# Reshaping a helical minibinder against Protein C10

The target is Protein C10 from Microgastrinae, or possibly one domain of it. Its binding site is mostly helical, with methionines and other hydrophobic side chains bordered by arginines. The binder has 65 residues, forming two helices joined by a loop.

Target sequence: MASVTTFNADTAKAALNDVLLALNAPENVQKLSEAKESSGNEMMKMMQFIFPIVTQIQMDVIKKYGFSEGREGTIQFAQFIRTLEREDPEIARLHNQVRSYFLPSVASSPSAEASL

Starting binder: MSREEALEREIRSLEKLLRDVELTAEITDNPSDRKVYRAIARLLRERIRRLRRALRRERRKAAKQ

Here is the predicted structure of the unmutated complex.
Amino acid sequence: MASVTTFNADTAKAALNDVLLALNAPENVQKLSEAKESSGNEMMKMMQFIFPIVTQIQMDVIKKYGFSEGREGTIQFAQFIRTLEREDPEIARLHNQVRSYFLPSVASSPSAEASL
Amino acid sequence: MSREEALEREIRSLEKLLRDVELTAEITDNPSDRKVYRAIARLLRERIRRLRRALRRERRKAAKQ
Repeated sequence: MASVTTFNADTAKAALNDVLLALNAPENVQKLSEAKESSGNEMMKMMQFIFPIVTQIQMDVIKKYGFSEGREGTIQFAQFIRTLEREDPEIARLHNQVRSYFLPSVASSPSAEASL
Repeated sequence: MSREEALEREIRSLEKLLRDVELTAEITDNPSDRKVYRAIARLLRERIRRLRRALRRERRKAAKQ
């Protein structure tokens, strides 16, 4: 089992990319799309339907990197990413993309559309 | 499923979400995001209160029968 003390810039990039890959897997894209339809563009319903799905996907991925399930692992992951992204713009970029899934209407990436 | 059961299930779902949103507000370092999460938590508390009042009304109706 990988320990949290070996978590560094390289493994942070791998973990964040794995979260993004999971979020973009066909079954999760469908799940999130159905949740968005169910929300009807209402912020409260978007949080009720989307937030739990994204949270669970992230927790499942970061377990592979040595973070415990649930609250404590989520806190530790966030603390490591916060520290590492200060020194590494690619980590910050990846983290911002993950963050946008949690708050689509507030934190969404402005550059995601067709010109790229 | 009864109306009472549907209300109970929705309340449990929202309480779980509230705990997760409150944690996220605590750990986020983005002040703008933190504000949004805190506003969402306030709205969740209000909705849970309303649902609990509705559940109490349903339970009173059931007890009269």

Nothing here has been tested in a lab: the structures and all effects on binding are computed predictions. Each step changes the parent, the best design so far. Target residues are labelled as such, and all others belong to the binder.

## The loop and second helix

Step 1 puts serine in place of Asp29, tryptophan in place of Tyr37 and valine in place of Leu43. Asp29 forms a salt bridge with target Arg82, Tyr37 rests on target Phe51 and Leu103, and Leu43 meets target Met44. The variant scores below the parent and has no reliable placement. Losing the salt bridge may contribute.

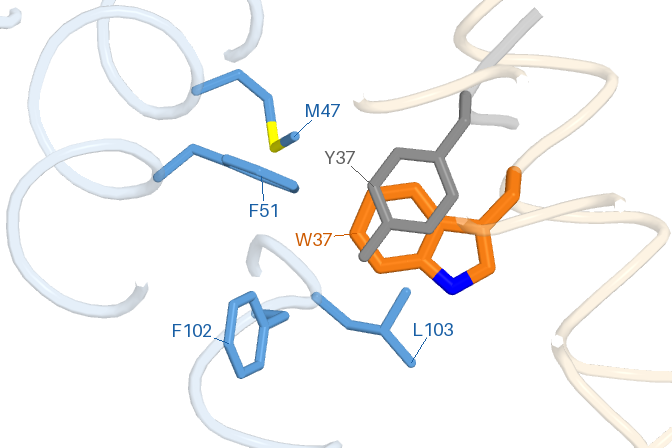
Tryptophan (orange) in place of Tyr37 (gray), with target Met47, Phe51, Phe102 and Leu103 (blue). These views use one predicted model apiece and draw its polar contacts as dashes; only those that persist from model to model count as bonds in the text.

Step 2 tries arginine in place of Asn30, which grazes target Arg99; valine in place of Leu44, which lies on target Met44; and asparagine in place of Arg47, which has no steady partner. This too scores below the parent. Arg30 hydrogen-bonds to target Asn96 but nears the like charge of target Arg99, while Val44 and Asn47 both touch target Met44. Asp33 loses target Leu103, though no single cause stands out.

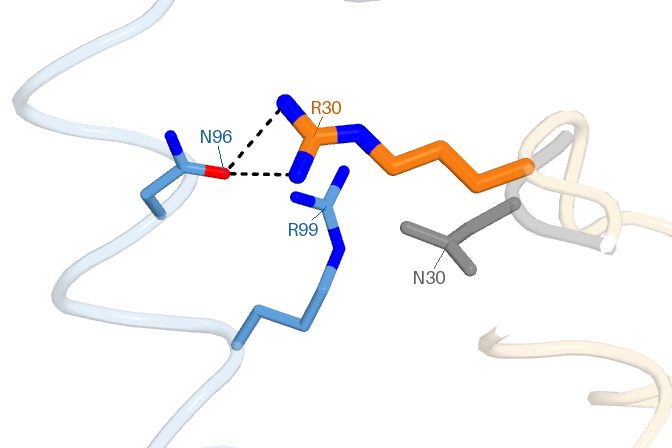
Arginine in place of Asn30, with target Asn96 and Arg99.

## Both helices and the turn between them

Step 3 brings alanine in place of Leu18, leucine in place of Ile27 and alanine in place of Ile40. Leu18 has no lasting contact, Ile27 touches target Ala78 and hydrogen-bonds through its backbone to target Arg82, and Ile40 meets target Met47. The design scores above the parent and replaces it. Leu27 loses that hydrogen bond but spans target Ile75 and Ala78, and Ala40 touches target Met43 and Met47. A smaller residue at 40 may let the helix settle closer.

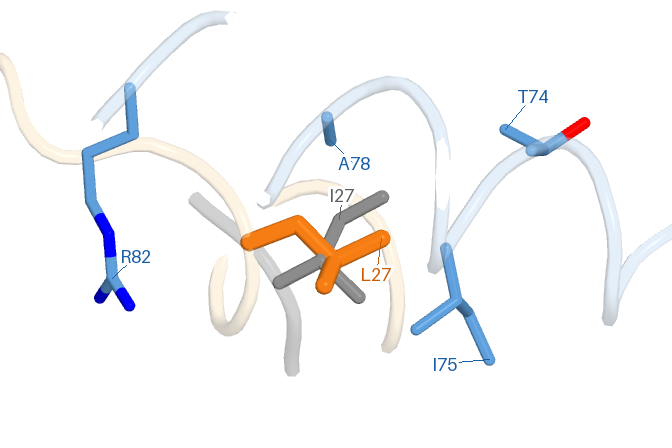
Leucine in place of Ile27, with target Ile75, Ala78 and Arg82.

Step 4 uses alanine in place of both Leu23 and Leu27, which together cover target Arg71, Ile75 and Ala78. It adds glutamate in place of Asp33, which pairs with target Arg99 and touches target Leu103. The result scores below the parent. Glu33 and Ala23 keep their partners, but Ala27 only brushes the surface, suggesting lost hydrophobic packing.

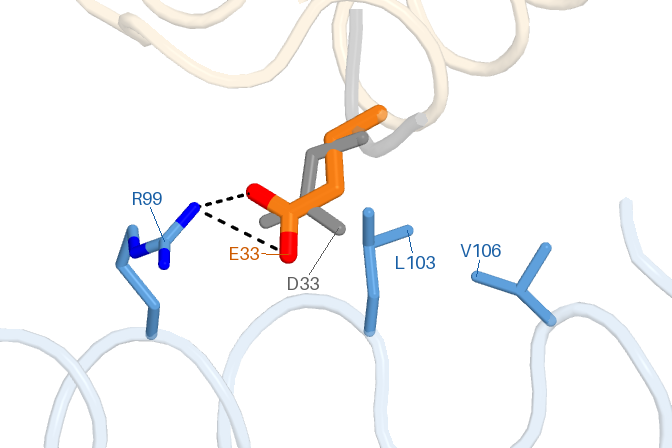
Glutamate in place of Asp33, with target Arg99, Leu103 and Val106.

In step 5, glycine in place of Asp29, the partner of target Arg82, accompanies lysine in place of Leu44, which contacts target Met44. The pair scores far below the parent, with no dependable pose. Plausibly, glycine loosens the loop and forfeits a salt bridge, while lysine brings charge to a greasy patch.

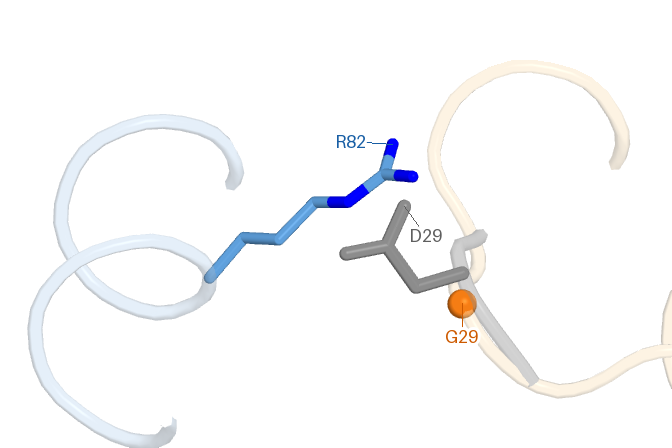
Glycine in place of Asp29, with target Arg82.

Step 6 has glutamate in place of Asp20, arginine in place of Tyr37 and valine in place of Arg47. Asp20 pairs with target Arg71, Tyr37 lies against target Phe51 and Leu103, and Arg47 now touches target Met44 and hydrogen-bonds to target Gln48. It scores far below the parent, and its position is uncertain. Trading an aromatic ring for a charge among hydrophobic neighbours is a likely cost.

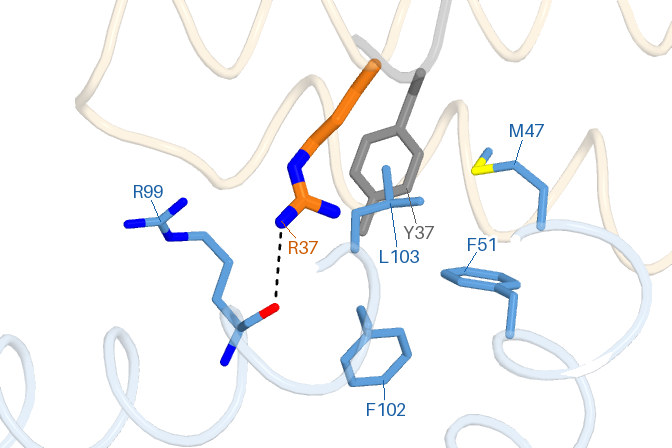
Arginine in place of Tyr37, with target Met47, Phe51, Arg99 and Leu103.

Step 7 sets phenylalanine in place of Leu17, methionine in place of Leu23 and glutamine in place of Ala40. Leu17 contacts target Met47 and Gln48, Leu23 target Arg71 and Ile75, and Ala40 target Met43 and Met47. Again the variant scores far below the parent, without a trustworthy pose. Extra bulk at 17 and 40 may crowd target Met47.

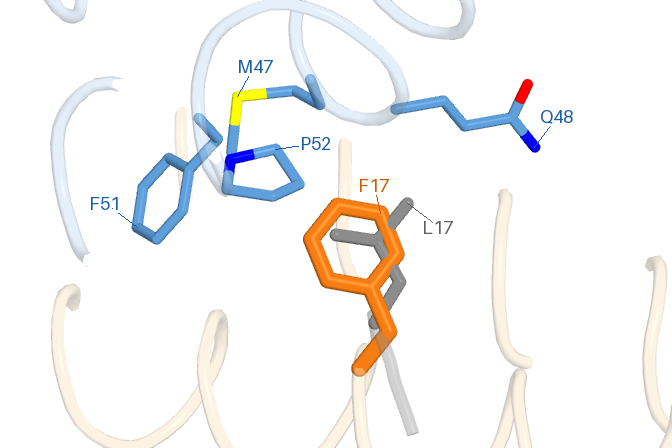
Phenylalanine in place of Leu17, with target Met47, Gln48, Phe51 and Pro52.

## Around the target's arginines

Step 8 tests glutamate in place of Arg19 and serine in place of Ala39, which only skim target Arg71 and Met43, respectively. The design scores about level with the parent, which stays. Glu19 gains a salt bridge with target Arg71, and Ser39 remains marginal. An exposed charge pair may add little because water competes for both partners.

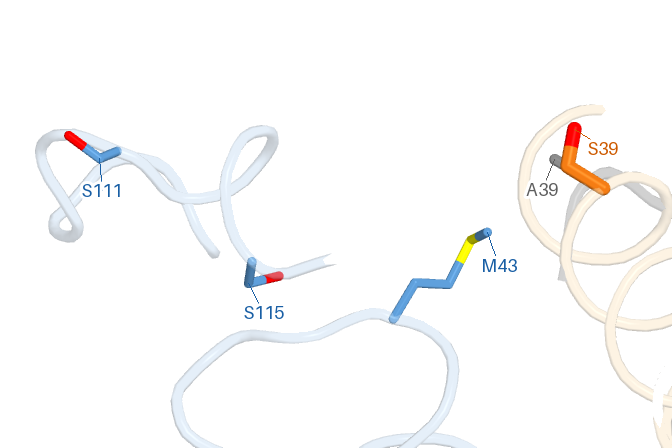
Serine in place of Ala39, with target Met43, Ser111 and Ser115.

Step 9 combines isoleucine in place of Leu23, which lies on target Arg71 and Ile75, with arginine in place of Asn30, lightly touching target Arg99. This scores above the parent, and both substitutions carry forward. Ile23 keeps the same partners, and Leu43 loses target Met44. Arg30 again hydrogen-bonds to target Asn96, perhaps outweighing repulsion from target Arg99. If so, its companions in step 2 masked the benefit.

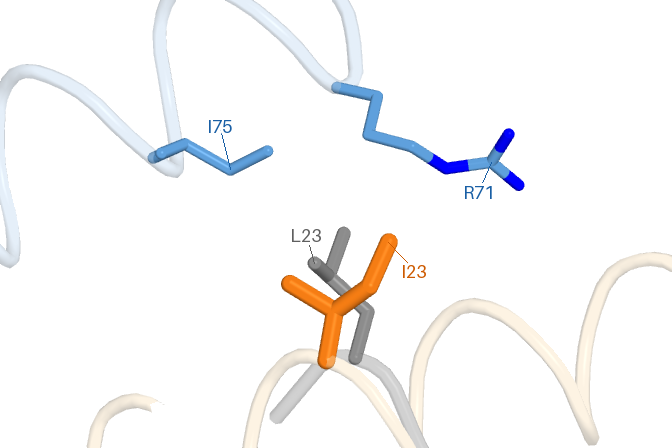
Isoleucine in place of Leu23, with target Arg71 and Ile75.

Step 10 introduces serine in place of Asp29, tryptophan in place of Tyr37 and asparagine in place of Arg47. Asp29 now bridges target Arg82 and Arg86, Tyr37 covers target Met47, Phe51 and Leu103, and Arg47 touches target Met44. The combination scores below the parent. Trp37 adds target Phe102 and Asn47 keeps its contact, but Thr24 leaves target Phe51. Ser29 loses both salt bridges, probably the larger cost.

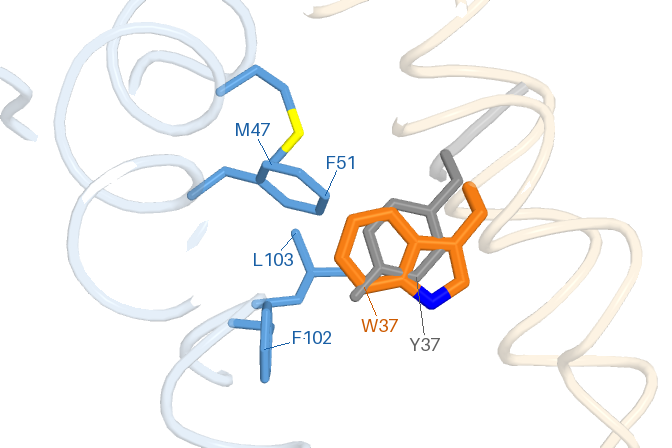
Tryptophan in place of Tyr37, with target Met47, Phe51, Phe102 and Leu103.

## Along the first helix

Step 11 puts proline in place of both Lys16, near the like charge of target Arg71, and Ile23, which contacts target Arg71 and Ile75. It scores far below the parent. Pro16 has no steady contact, and Pro23 keeps only target Ile75. Proline cannot donate a backbone hydrogen bond, so helix distortion likely outweighs any relief of repulsion.

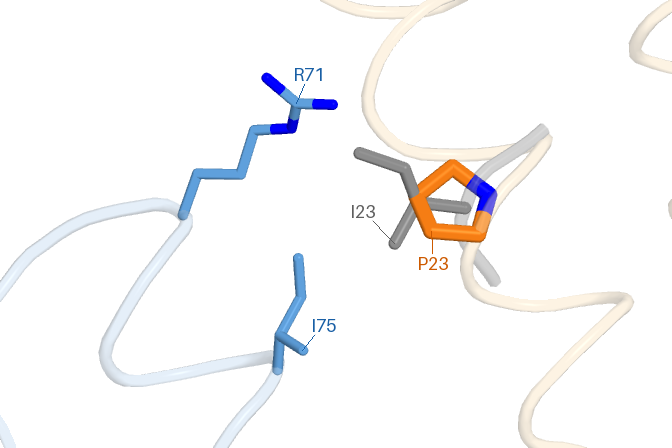
Proline in place of Ile23, with target Arg71 and Ile75.

Step 12 takes valine in place of Leu17, phenylalanine in place of Leu27 and lysine in place of Leu44. Leu17 spans target Met47, Gln48, Phe51 and Pro52, Leu27 target Ile75 and Ala78, and Leu44 target Met44. The variant scores far below the parent. The binder shifts, with Phe27 reaching new partners including target Phe77, His95 and Phe102, while Val17 hardly makes contact and Lys44 loses its hold. The new packing apparently cannot repay those losses.

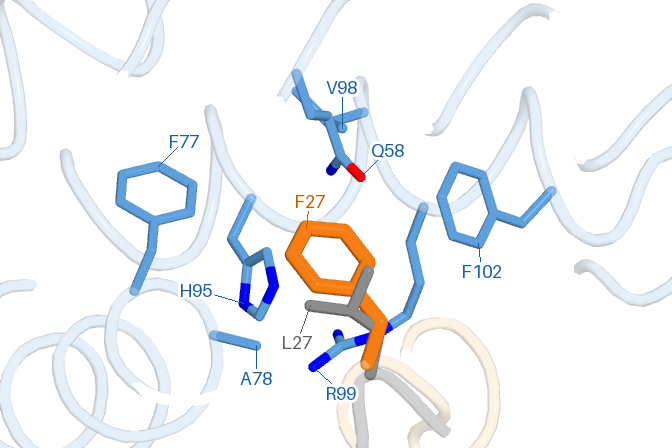
Phenylalanine in place of Leu27, with the old binder overlaid on the new pose, beside target Phe77, Ala78, His95 and Phe102.

Step 13 tries phenylalanine in place of Leu17, isoleucine in place of Val21 and histidine in place of Arg47. Leu17 has the same partners, Val21 meets target Met47 and Phe51, and Arg47 target Met44. This also scores far below the parent. Phe17 loses target Pro52, Ile21 target Met47, and His47 its contact. Tyr37 and Leu27 lose packing too, suggesting that added bulk props the interface open.

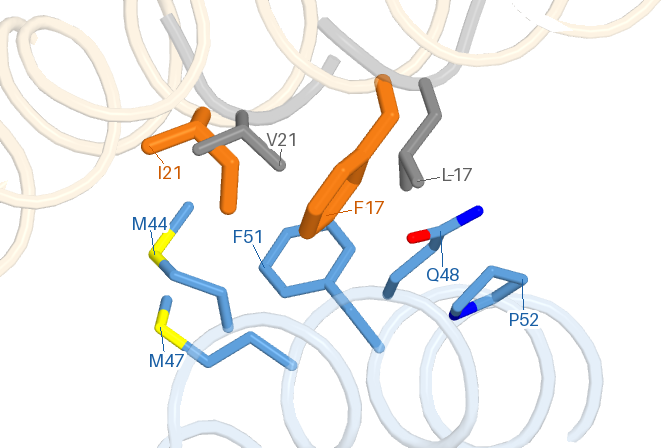
Phenylalanine in place of Leu17 and isoleucine in place of Val21, with target Met47, Gln48, Phe51 and Pro52.

## From the loop to the methionine patch

Step 14 brings arginine in place of Ala6, glutamate in place of Thr28 and leucine in place of Ala62. None of the old residues steadily touches the target. The design scores above the parent and succeeds it. Glu28 forms a salt bridge with target Arg99, against which Arg30 now packs. That pairing may offset the repulsion between these arginines, although Arg6 and Leu62, still without contacts, could help indirectly.

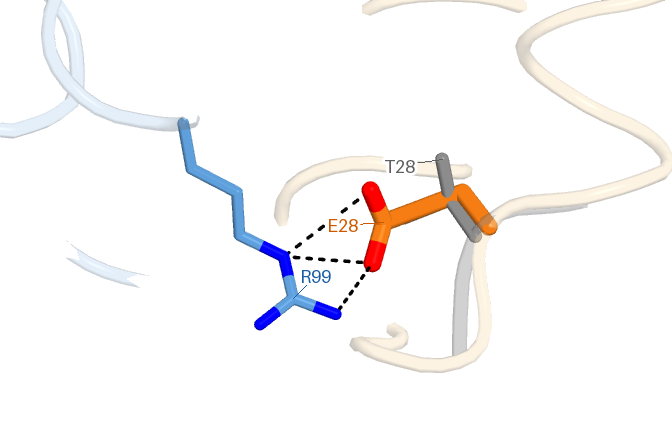
Glutamate in place of Thr28, with target Arg99.

Step 15 pairs tryptophan in place of Tyr37, over target Met47, Phe51 and Leu103, with valine in place of Leu44, on target Met44. It scores roughly even with the parent, which is retained. Trp37 adds target Phe102 and Val44 adds target Met47, but Thr24 and Asp33 lose packing. Gains and losses seem to cancel, hinting that tryptophan was not the main problem in steps 1 and 10.

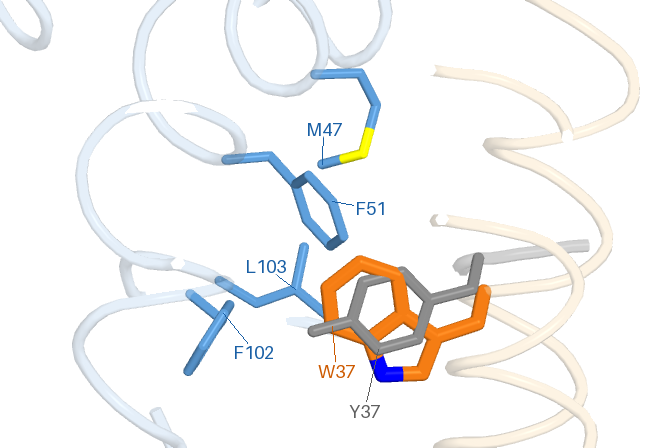
Tryptophan in place of Tyr37, with target Met47, Phe51, Phe102 and Leu103.

Step 16 uses proline in place of Ala39, on target Met43, and glutamate in place of Ala40, on target Met43 and Met47. The outcome scores far below the parent. Pro39 loses contact and probably strains the helix, while Glu40 presses a charge against both methionines, a likely further penalty.

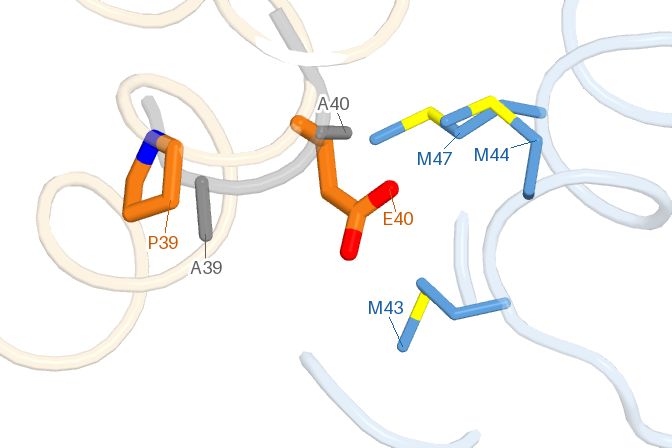
Glutamate in place of Ala40 and proline in place of Ala39, with target Met43, Met44 and Met47.

## What this target wants

The best design comes from step 14 and carries the substitutions of steps 3, 9 and 14. It scores far above the start, with a confidently predicted interface.

Final binder: MSREERLEREIRSLEKLARDVEITAELEDRPSDRKVYRAAARLLRERIRRLRRALRRERRKLAKQ

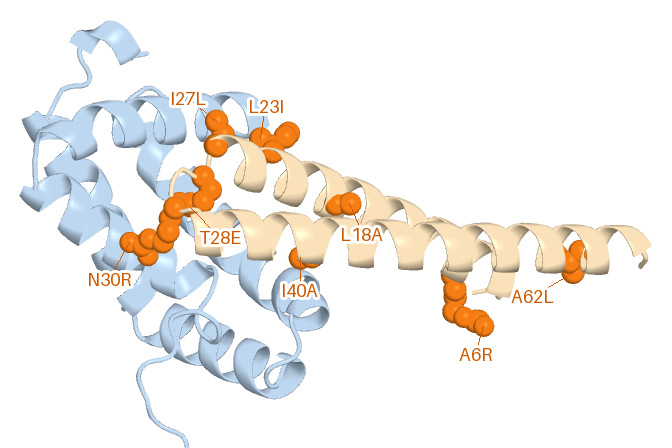
The final complex, with the target pale blue, the binder pale orange and side chains that differ from the start as orange spheres.

The predictions favor closely fitted hydrophobic side chains around target Met43, Met44, Met47 and Phe51: leucine at 17, valine at 21, an aromatic at 37, alanine at 40, and leucine or perhaps valine at 44. Ile23 and Leu27 cover target Ile75 and Ala78.

At the rim, they favor acids facing arginines: Asp20 with target Arg71, Glu28 with target Arg99, and Asp29 with target Arg82 and Arg86. Arg30 reaches target Asn96.

Substitutions always came in groups, so individual roles remain inferences. With that caution, the predictions argue against helical prolines, charges at 37, 40 or 44, extra bulk at 17, and giving up Asp29 or Arg47.